The target was a DUF2190 family protein from Campylobacterales.

Its sequence: MGLAKQAIEKYDGRVITYTCTKEVRVGDVIPIGASMVGIAVNSGLVGEEISLELEKVWTIKAKTADAIAVGDTLYWDDENKELTLTNTDMVYAGRAISSKTAVAGTVEVKINI

The starting binder: SEREFRRRFFEEMAKRFLKEFKERFKREGGSDPEEYHREMQREFKRKYKEYKREFERKLKELQQ

This is the structural model for those sequences.
């Protein structure tokens, strides 16, 4: 029954610890460099340790003017707190799993893929 | 108030820290988000401890 495993899980790579460099609320999108985001699982003040989720699909506000199709590459605009199709000094966030026409709304995004 | 003073003090410290760290990380050719996180977190924790001590001294001076 079953073969011996060639690989053994060492860490759950979905969650990391983060000592807050700003006041953070649950569900905030936190840039990690220019090419990754994390989603806050806890709230915290500057200096407090919280957890960031690095995987999964999240519902996040997207730029009103952007018409988004499933599969589109999305970037996080940390100034305006929204996803956008345009990478003008934005942070790579993931790929759209849902669509949005050019009206105010949210999209489902699978982060960091 | 003391609470507002504390908040402003640490917010300004953290903003300046992040600006300087991002610029240095990019200047040194850094692009790996895992490395960014590890290094940023290590340096911020050290700086935060230093600034906590500075805050306490400054608070004591204001309460005299």
């Amino acid at each position: 029954m079953g073969l011996a495993k060639q690989a053994i899980e060492k860490y759950d790579g979905r969650v990391i610890t983060y000592t807050c460099t700003k006041e953070v609320r649950v569900g905030d999108v936190i840039p990690i460099g220019a090419s990754m985001v994390g989603i806050a699982v806890n709230s915290g003040l500057v200096g407090e340790e919280i957890s960031l989720e690095l995987e999964k699909v999240w519902t996040i506000k997207a730029k009103t003017a952007d018409a988004i199709a499933v599969g589109d590459t999305l970037y996080w605009d940390d100034e305006n707190k929204e996803l956008t199709l345009t990478n003008t000094d934005m942070v790579y966030a993931g790929r759209a799993i849902s669509s949005k026409t050019a009206v105010a709304g949210t999209v489902e995004v699978k982060i960091n893929i | 108030s003391e609470r507002e003073f504390r908040r402003r003090f640490f917010e300004e410290m953290a903003k300046r820290f992040l600006k300087e760290f991002k610029e240095r990380f990019k200047r040194e050719g850094g692009s790996d988000p895992e490395e960014y996180h590890r290094e940023m977190q290590r340096e911020f924790k050290r700086k935060y401890k230093e600034y906590k001590r500075e805050f306490e001294r400054k608070l004591k001076e204001l309460q005299q």

Every structure and every effect on binding described here came from computation, not from measurement.

The first mutant, Q41F, scored far below the starting design. Q41, on the binder's second helix, had rested against the target's Y18 and T19 and made a hydrogen bond to the backbone of T19. With phenylalanine there, the binder could not be placed reliably. An exposed strand backbone favors a polar partner, and a phenyl ring presumably had nothing to offer it. The starting design remained the incumbent, the best so far.

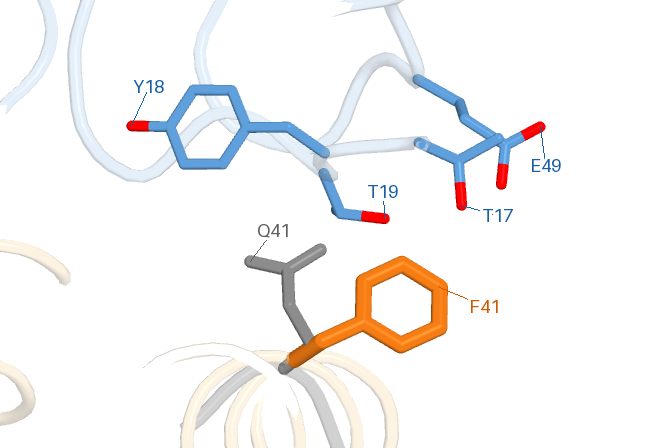
Q41F laid onto the earlier design's pose near target T17, Y18, T19 and E49, with the old side chain gray, the new one orange and target residues blue. Only one of the repeated predictions is pictured each time, with dashes for its possible hydrogen bonds; only those that persist from model to model count as bonds in the text.

Next came Y48F, farther along the same helix, and it scored above the incumbent. Both rings lay against the target's V46 and G47, while elsewhere the binder's H37 gained a contact with target I32. Tyrosine and phenylalanine differ only by a hydroxyl, so this largely nonpolar patch probably suited the ring better without it. The mutant became the incumbent, and F48 was carried forward.

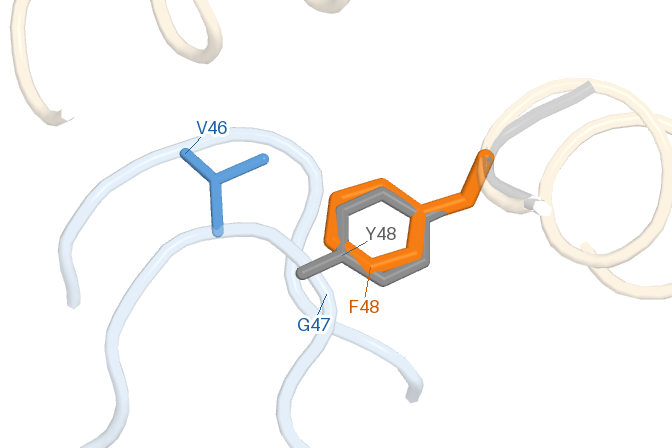
Y48F beside the target's V46 and G47.

On the binder's first helix, L18F landed far below the new incumbent. The leucine had only grazed the target's T21, yet replacing it left no dependable model of the complex. So faint a contact hardly explained the result, although the ring may have disturbed the fit between the binder's own helices.

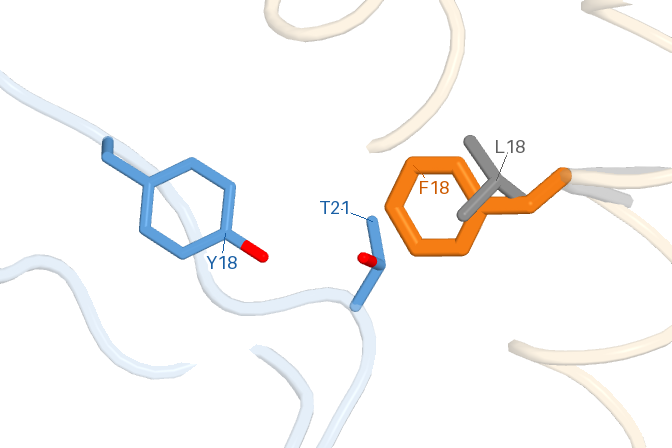
L18F superimposed on the earlier design's pose, with target Y18 and T21.

Back at position 41, Q41H also scored far below the incumbent. Where glutamine had met the target's Y18 and T19, histidine gave no trustworthy pose. Histidine can form hydrogen bonds, so polarity alone was apparently insufficient. Taken with the phenylalanine result, this suggested that reaching the T19 backbone depended on glutamine's length and flexible shape.

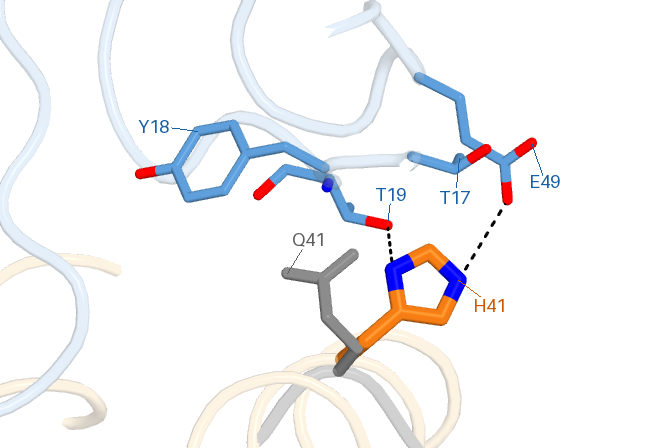
Q41H with the target's T17, Y18, T19 and E49.

The change A14Q, in the first helix, put the design below the incumbent. Alanine had simply sat against the target's T21. Glutamine kept that contact, added a hydrogen bond to T21 and reached target K22, but the binder's H37 lost touch with target I32. The local gains may have come at the expense of the fit elsewhere.

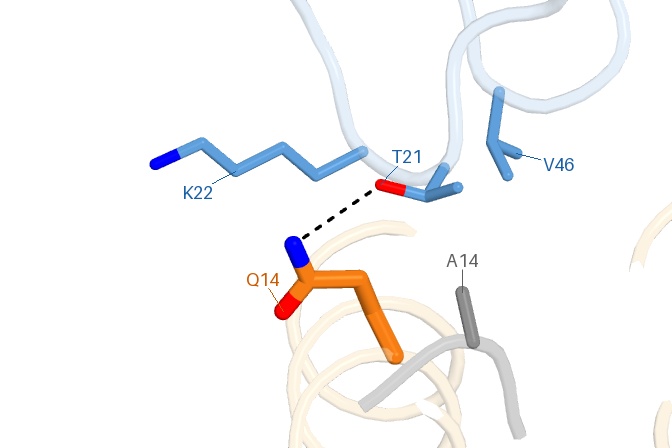
A14Q next to target T21, K22 and V46.

P33D, near the start of the second helix, fell far below the incumbent. Proline had leaned on the target's M36, and with aspartate the prediction found no convincing arrangement. A charge beside methionine was one plausible cost, and the loss of proline's rigid backbone was another.

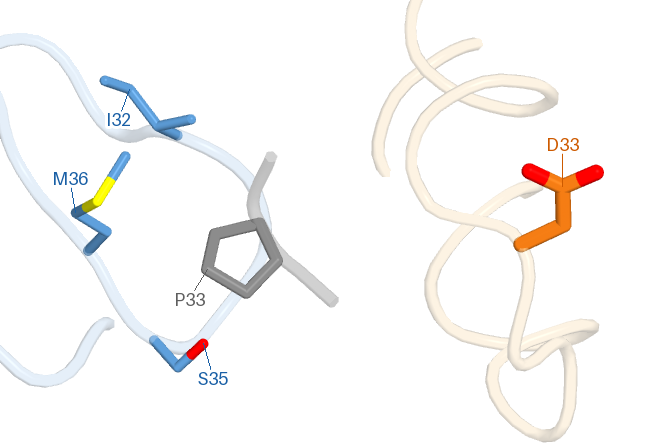
P33D placed on the earlier design's pose, near target I32, S35 and M36.

An uncharged replacement at the same position, P33T, scored far below the incumbent too. Threonine touched the target's G33 and A34 instead of M36. The binder's Y36 came away from target I32 and G33, and its H37 from target I16, although its L18 now met target T21. Charge therefore could not explain both results at this position. Proline seemed to help seat this whole end of the helix.

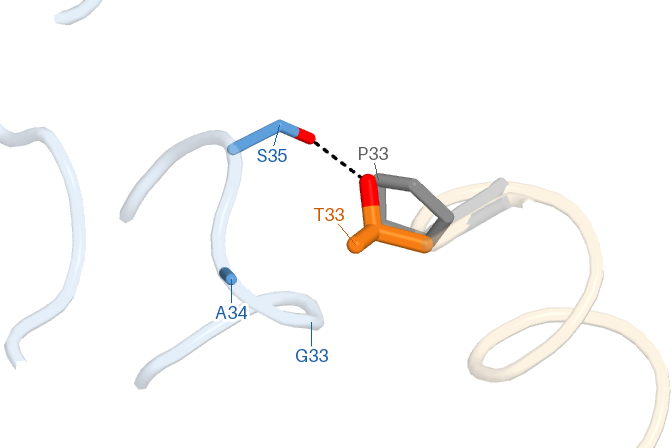
P33T with target G33, A34 and S35, the old binder laid onto the new pose.

With F48S, the design dropped below the incumbent. The ring had covered the target's V46 and G47, whereas serine merely brushed T19 and G47, and the binder shifted. Its R6, L18 and P33 found target L45, T21 and G33, respectively, while its A14, P33 and Y36 left target T21, M36 and I32. Alongside the earlier tyrosine comparison, this pointed to a preference for nonpolar bulk at position 48.

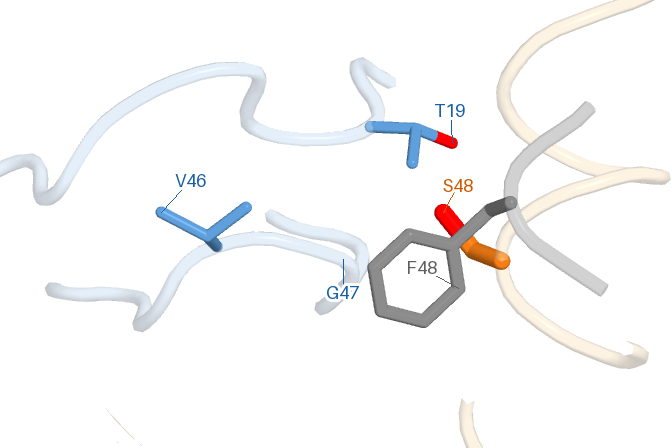
F48S alongside the target's T19, V46 and G47.

Then came E11Y, on the first helix, which scored far below the incumbent. The binder's E11 had sat close to the target's E23, so removing a negative charge might have been expected to help. But tyrosine found no lasting partner, and binder H37 lost its contact with target I32. These differences did not readily account for so large a drop.

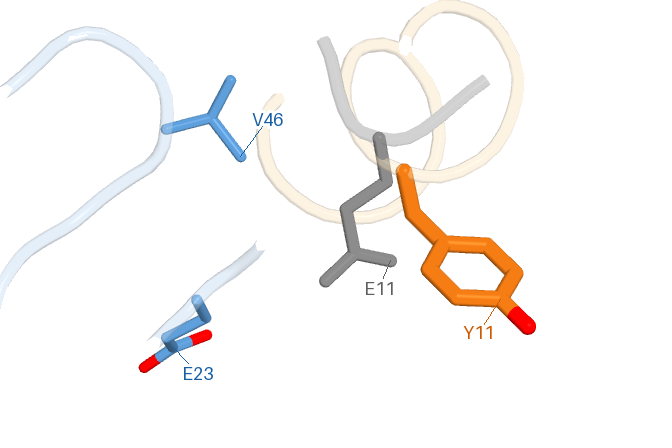
E11Y shown with target E23 and V46.

The mutant F44H came in far below the incumbent. F44, on the second helix, had pressed against the target's T19 and T21, and the histidine version could not be docked with any certainty. Threonines offer methyl groups as well as hydroxyls, and a smaller, more polar ring probably covered that surface less well.

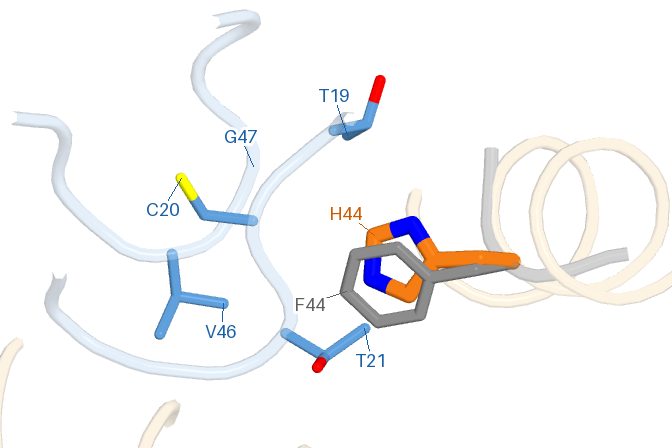
F44H overlaid on the earlier design's pose, with target T19, C20, T21, V46 and G47.

Y36L likewise scored far below the incumbent. Tyrosine had reached from the second helix to the target's I32 and G33, but leucine held no consistent contact. Binder P33 slid from target M36 to G33 and A34, and binder L18 met target T21. Meanwhile binder H37 lost both target I16 and its hydrogen bond to the T17 backbone. The long aromatic side chain may have been keeping its neighbors in register.

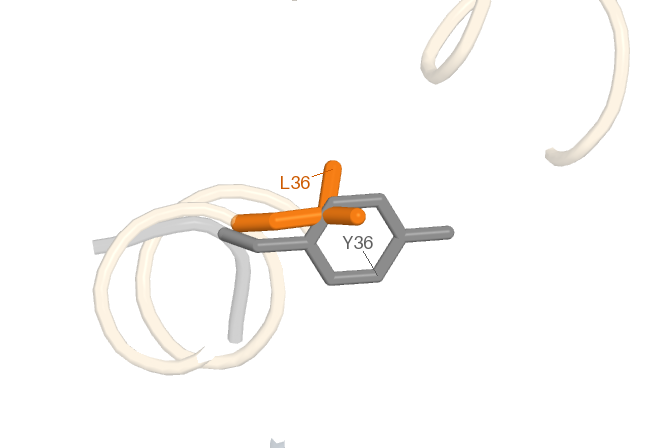
Y36L with the old binder laid onto the new pose and no target residue near enough to draw.

One helical turn along, M40Y ended up far below the incumbent. Methionine had lain against the target's T21, and tyrosine left the binder's placement unresolved. In the middle of the contact face, a flexible, unbranched chain could probably fit where a broad, rigid ring could not.

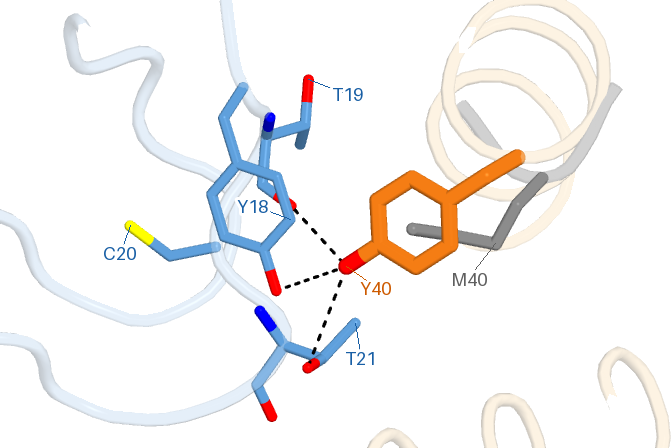
M40Y facing the target's Y18, T19, C20 and T21.

The next change, E34M, scored above the incumbent. Glutamate, early in the second helix, had made no persistent contact with the target. Methionine settled against the target's M36, and the neighboring binder P33 gained a contact with target I32. Trading a charge for a flexible nonpolar chain appeared to extend the hydrophobic patch at this end. This mutant, carrying Y48F+E34M, became the incumbent.

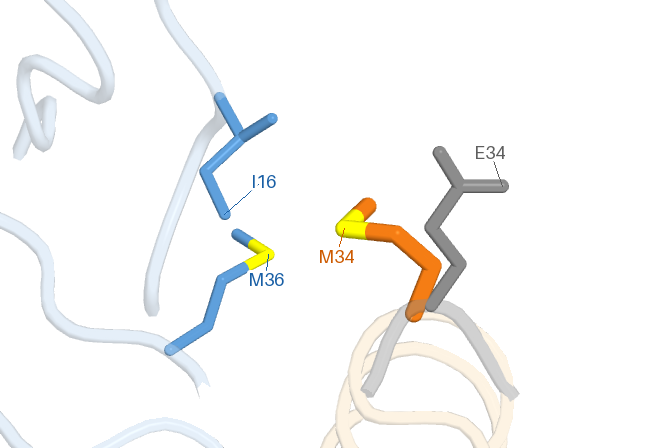
E34M near the target's I16 and M36.

Against that design, K47E scored far below. Neither lysine nor glutamate at this second-helix position kept in touch with the target, so the contacts gave no explanation. Reversing the charge might have upset the electrostatics within the binder or at longer range, but that remained a guess.

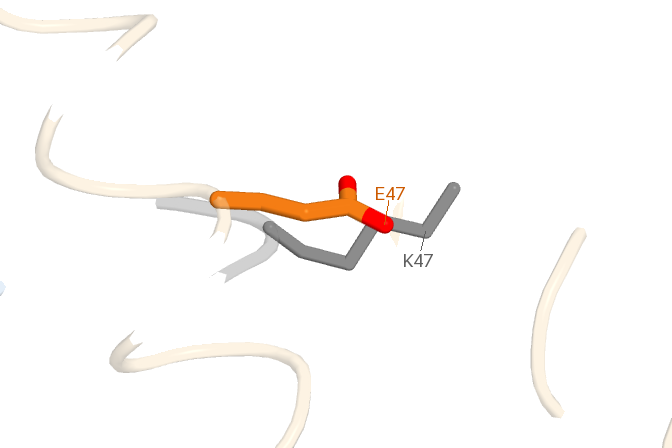
K47E, with no target residue close enough to be drawn.

A14Q was then tried on the updated background, and again it scored below the incumbent. As before, glutamine added a hydrogen bond to the target's T21 and touched K22. Binder Q41 also gained a hydrogen bond to target T19, and binder E11 moved clear of target E23. However, the salt bridge from binder R7 to E23 disappeared, as did the contact of binder M40 with target T21. Extra hydrogen bonds did not guarantee a better design.

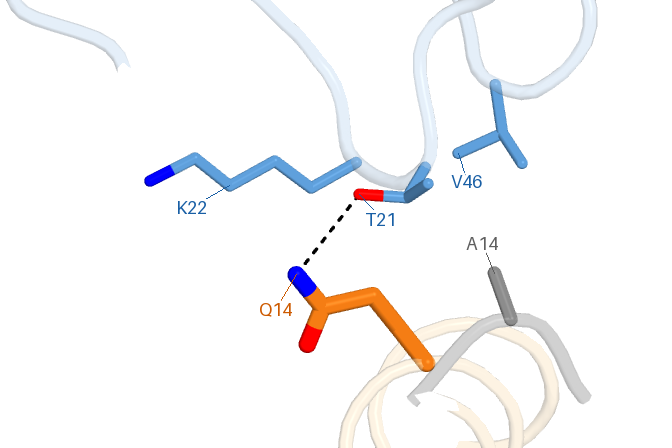
A14Q among the target's T21, K22 and V46.

F10L, in the first helix, scored about level with the incumbent. Phenylalanine had rested on the target's V46, which leucine only skimmed. Binder E11 now touched target K22 and bonded to the E23 backbone, and binder Q41 gained a hydrogen bond to target T19. In exchange, the binder's R7, H37 and M40 lost their respective contacts with target E23, I32 and T21. The gains and losses may have cancelled, and F10 was kept.

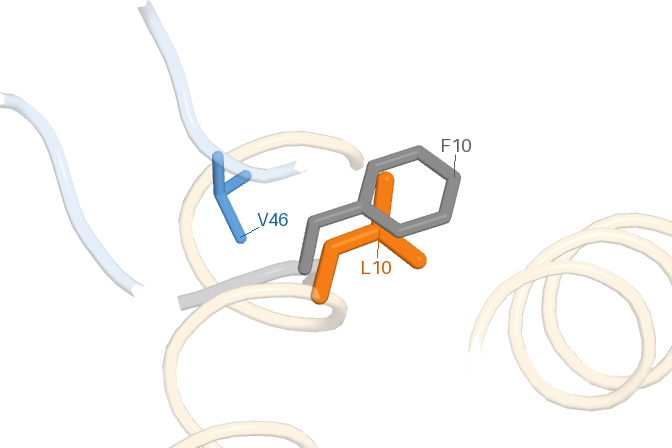
F10L beside target V46.

S31T came out neither clearly above nor below the incumbent. This residue sat in the loop between the binder's helices, where serine and threonine alike made only glancing contact with the target's S35. An extra methyl group at the rim seemed to matter little, and serine stayed.

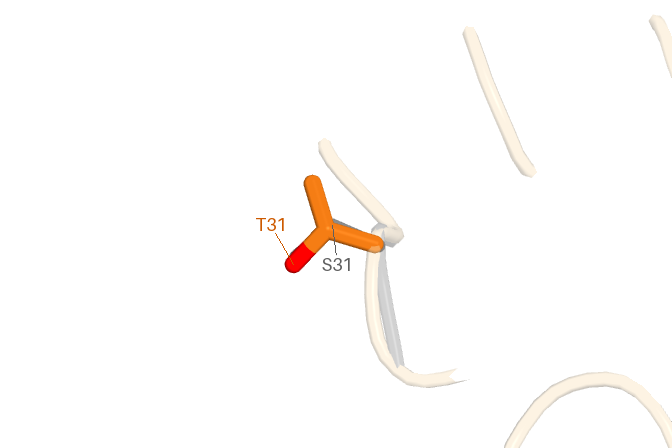
S31T, with no target residue within drawing distance.

A14Y took the design far below the incumbent. Tyrosine still touched the target's T21, as alanine had, but contacts changed across the interface. Binder M34 and F44 picked up target I32 and V46, binder K45 formed a salt bridge with target E49, and binder E11 drew away from target E23. At the far end, binder P33 lost target I32 and M36. Since glutamine had cost something and tyrosine more, position 14 seemed to need a small side chain for the binder to sit properly.

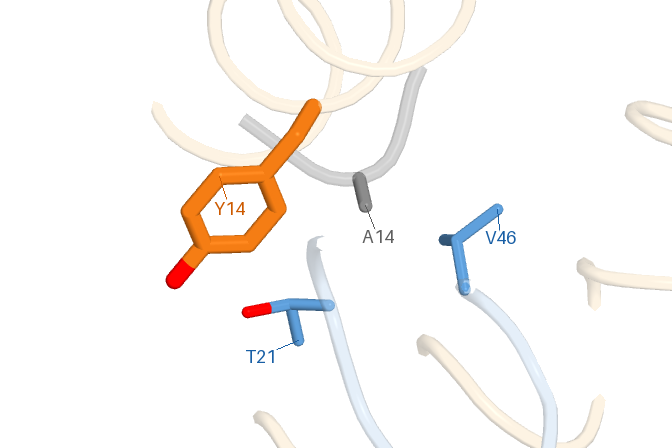
A14Y with the target's T21 and V46.

H37D, on the second helix, scored far below the incumbent. Histidine had nestled among the target's I16, Y18 and I32 while hydrogen bonding to the backbone of T17. Aspartate scarcely reached I32 and G33. Binder P33 lost target I32 and M36, and binder Y36 lost I32, though binder L18 gained target T21. A short, charged side chain was probably a poor substitute for a ring that could both fill a hydrophobic site and bond to the strand.

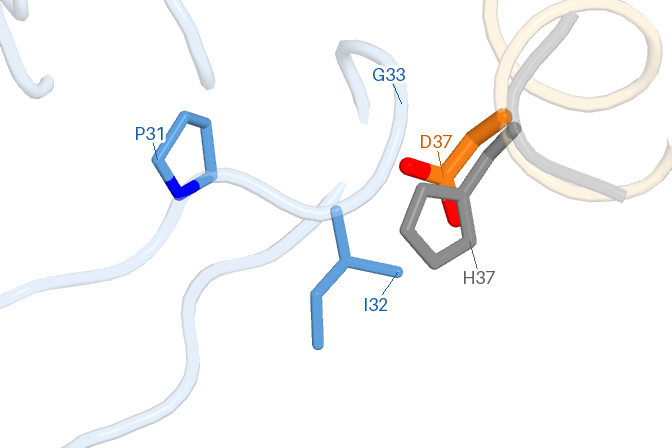
H37D near target P31, I32 and G33, with the old binder laid onto the new pose.

The best design overall therefore carried E34M+Y48F. It scored far above the starting binder, and its interface was predicted with confidence.

Its sequence: SEREFRRRFFEEMAKRFLKEFKERFKREGGSDPMEYHREMQREFKRKFKEYKREFERKLKELQQ

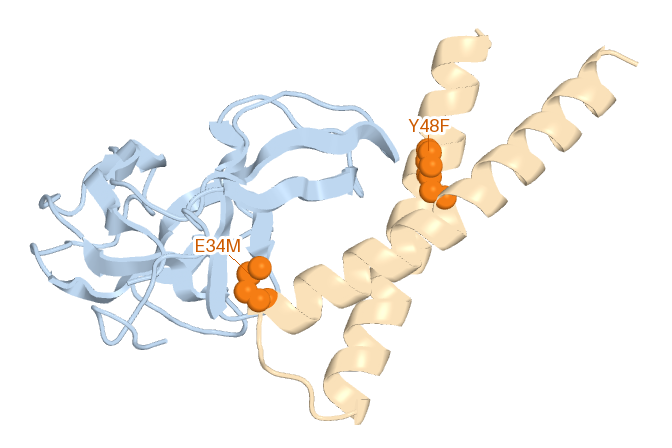
The whole final complex, with the target pale blue, the binder pale orange and the side chains changed by E34M+Y48F as orange spheres.

So what did this target want from a binder? The predictions favored a helix laid along the target strand from I16 to C20, with the binder's H37 and Q41 hydrogen bonding to the backbone of T17 and T19. Beside them, the preferred binder residues were a flexible methionine at 40 and a nonpolar ring at 44, over the target's threonines. At one end, the target's I32, G33 and M36 were best served by proline at binder position 33, methionine at 34 and tyrosine at 36. At the other, target V46 and G47 favored phenylalanine at 48 over tyrosine or serine. On the first helix, position 14 did best when small, while position 10 tolerated leucine, much as loop position 31 tolerated threonine.

The predictions argued against rings at binder positions 14, 18, 40 and 41, against aspartate at 33 or 37, and against histidine at 44. They also favored keeping the binder's E11 and K47, for reasons the contacts left open. Predicted binding improved when nonpolar side chains met the nonpolar patches at either end of the site and the central hydrogen bonds to the target's backbone stayed intact.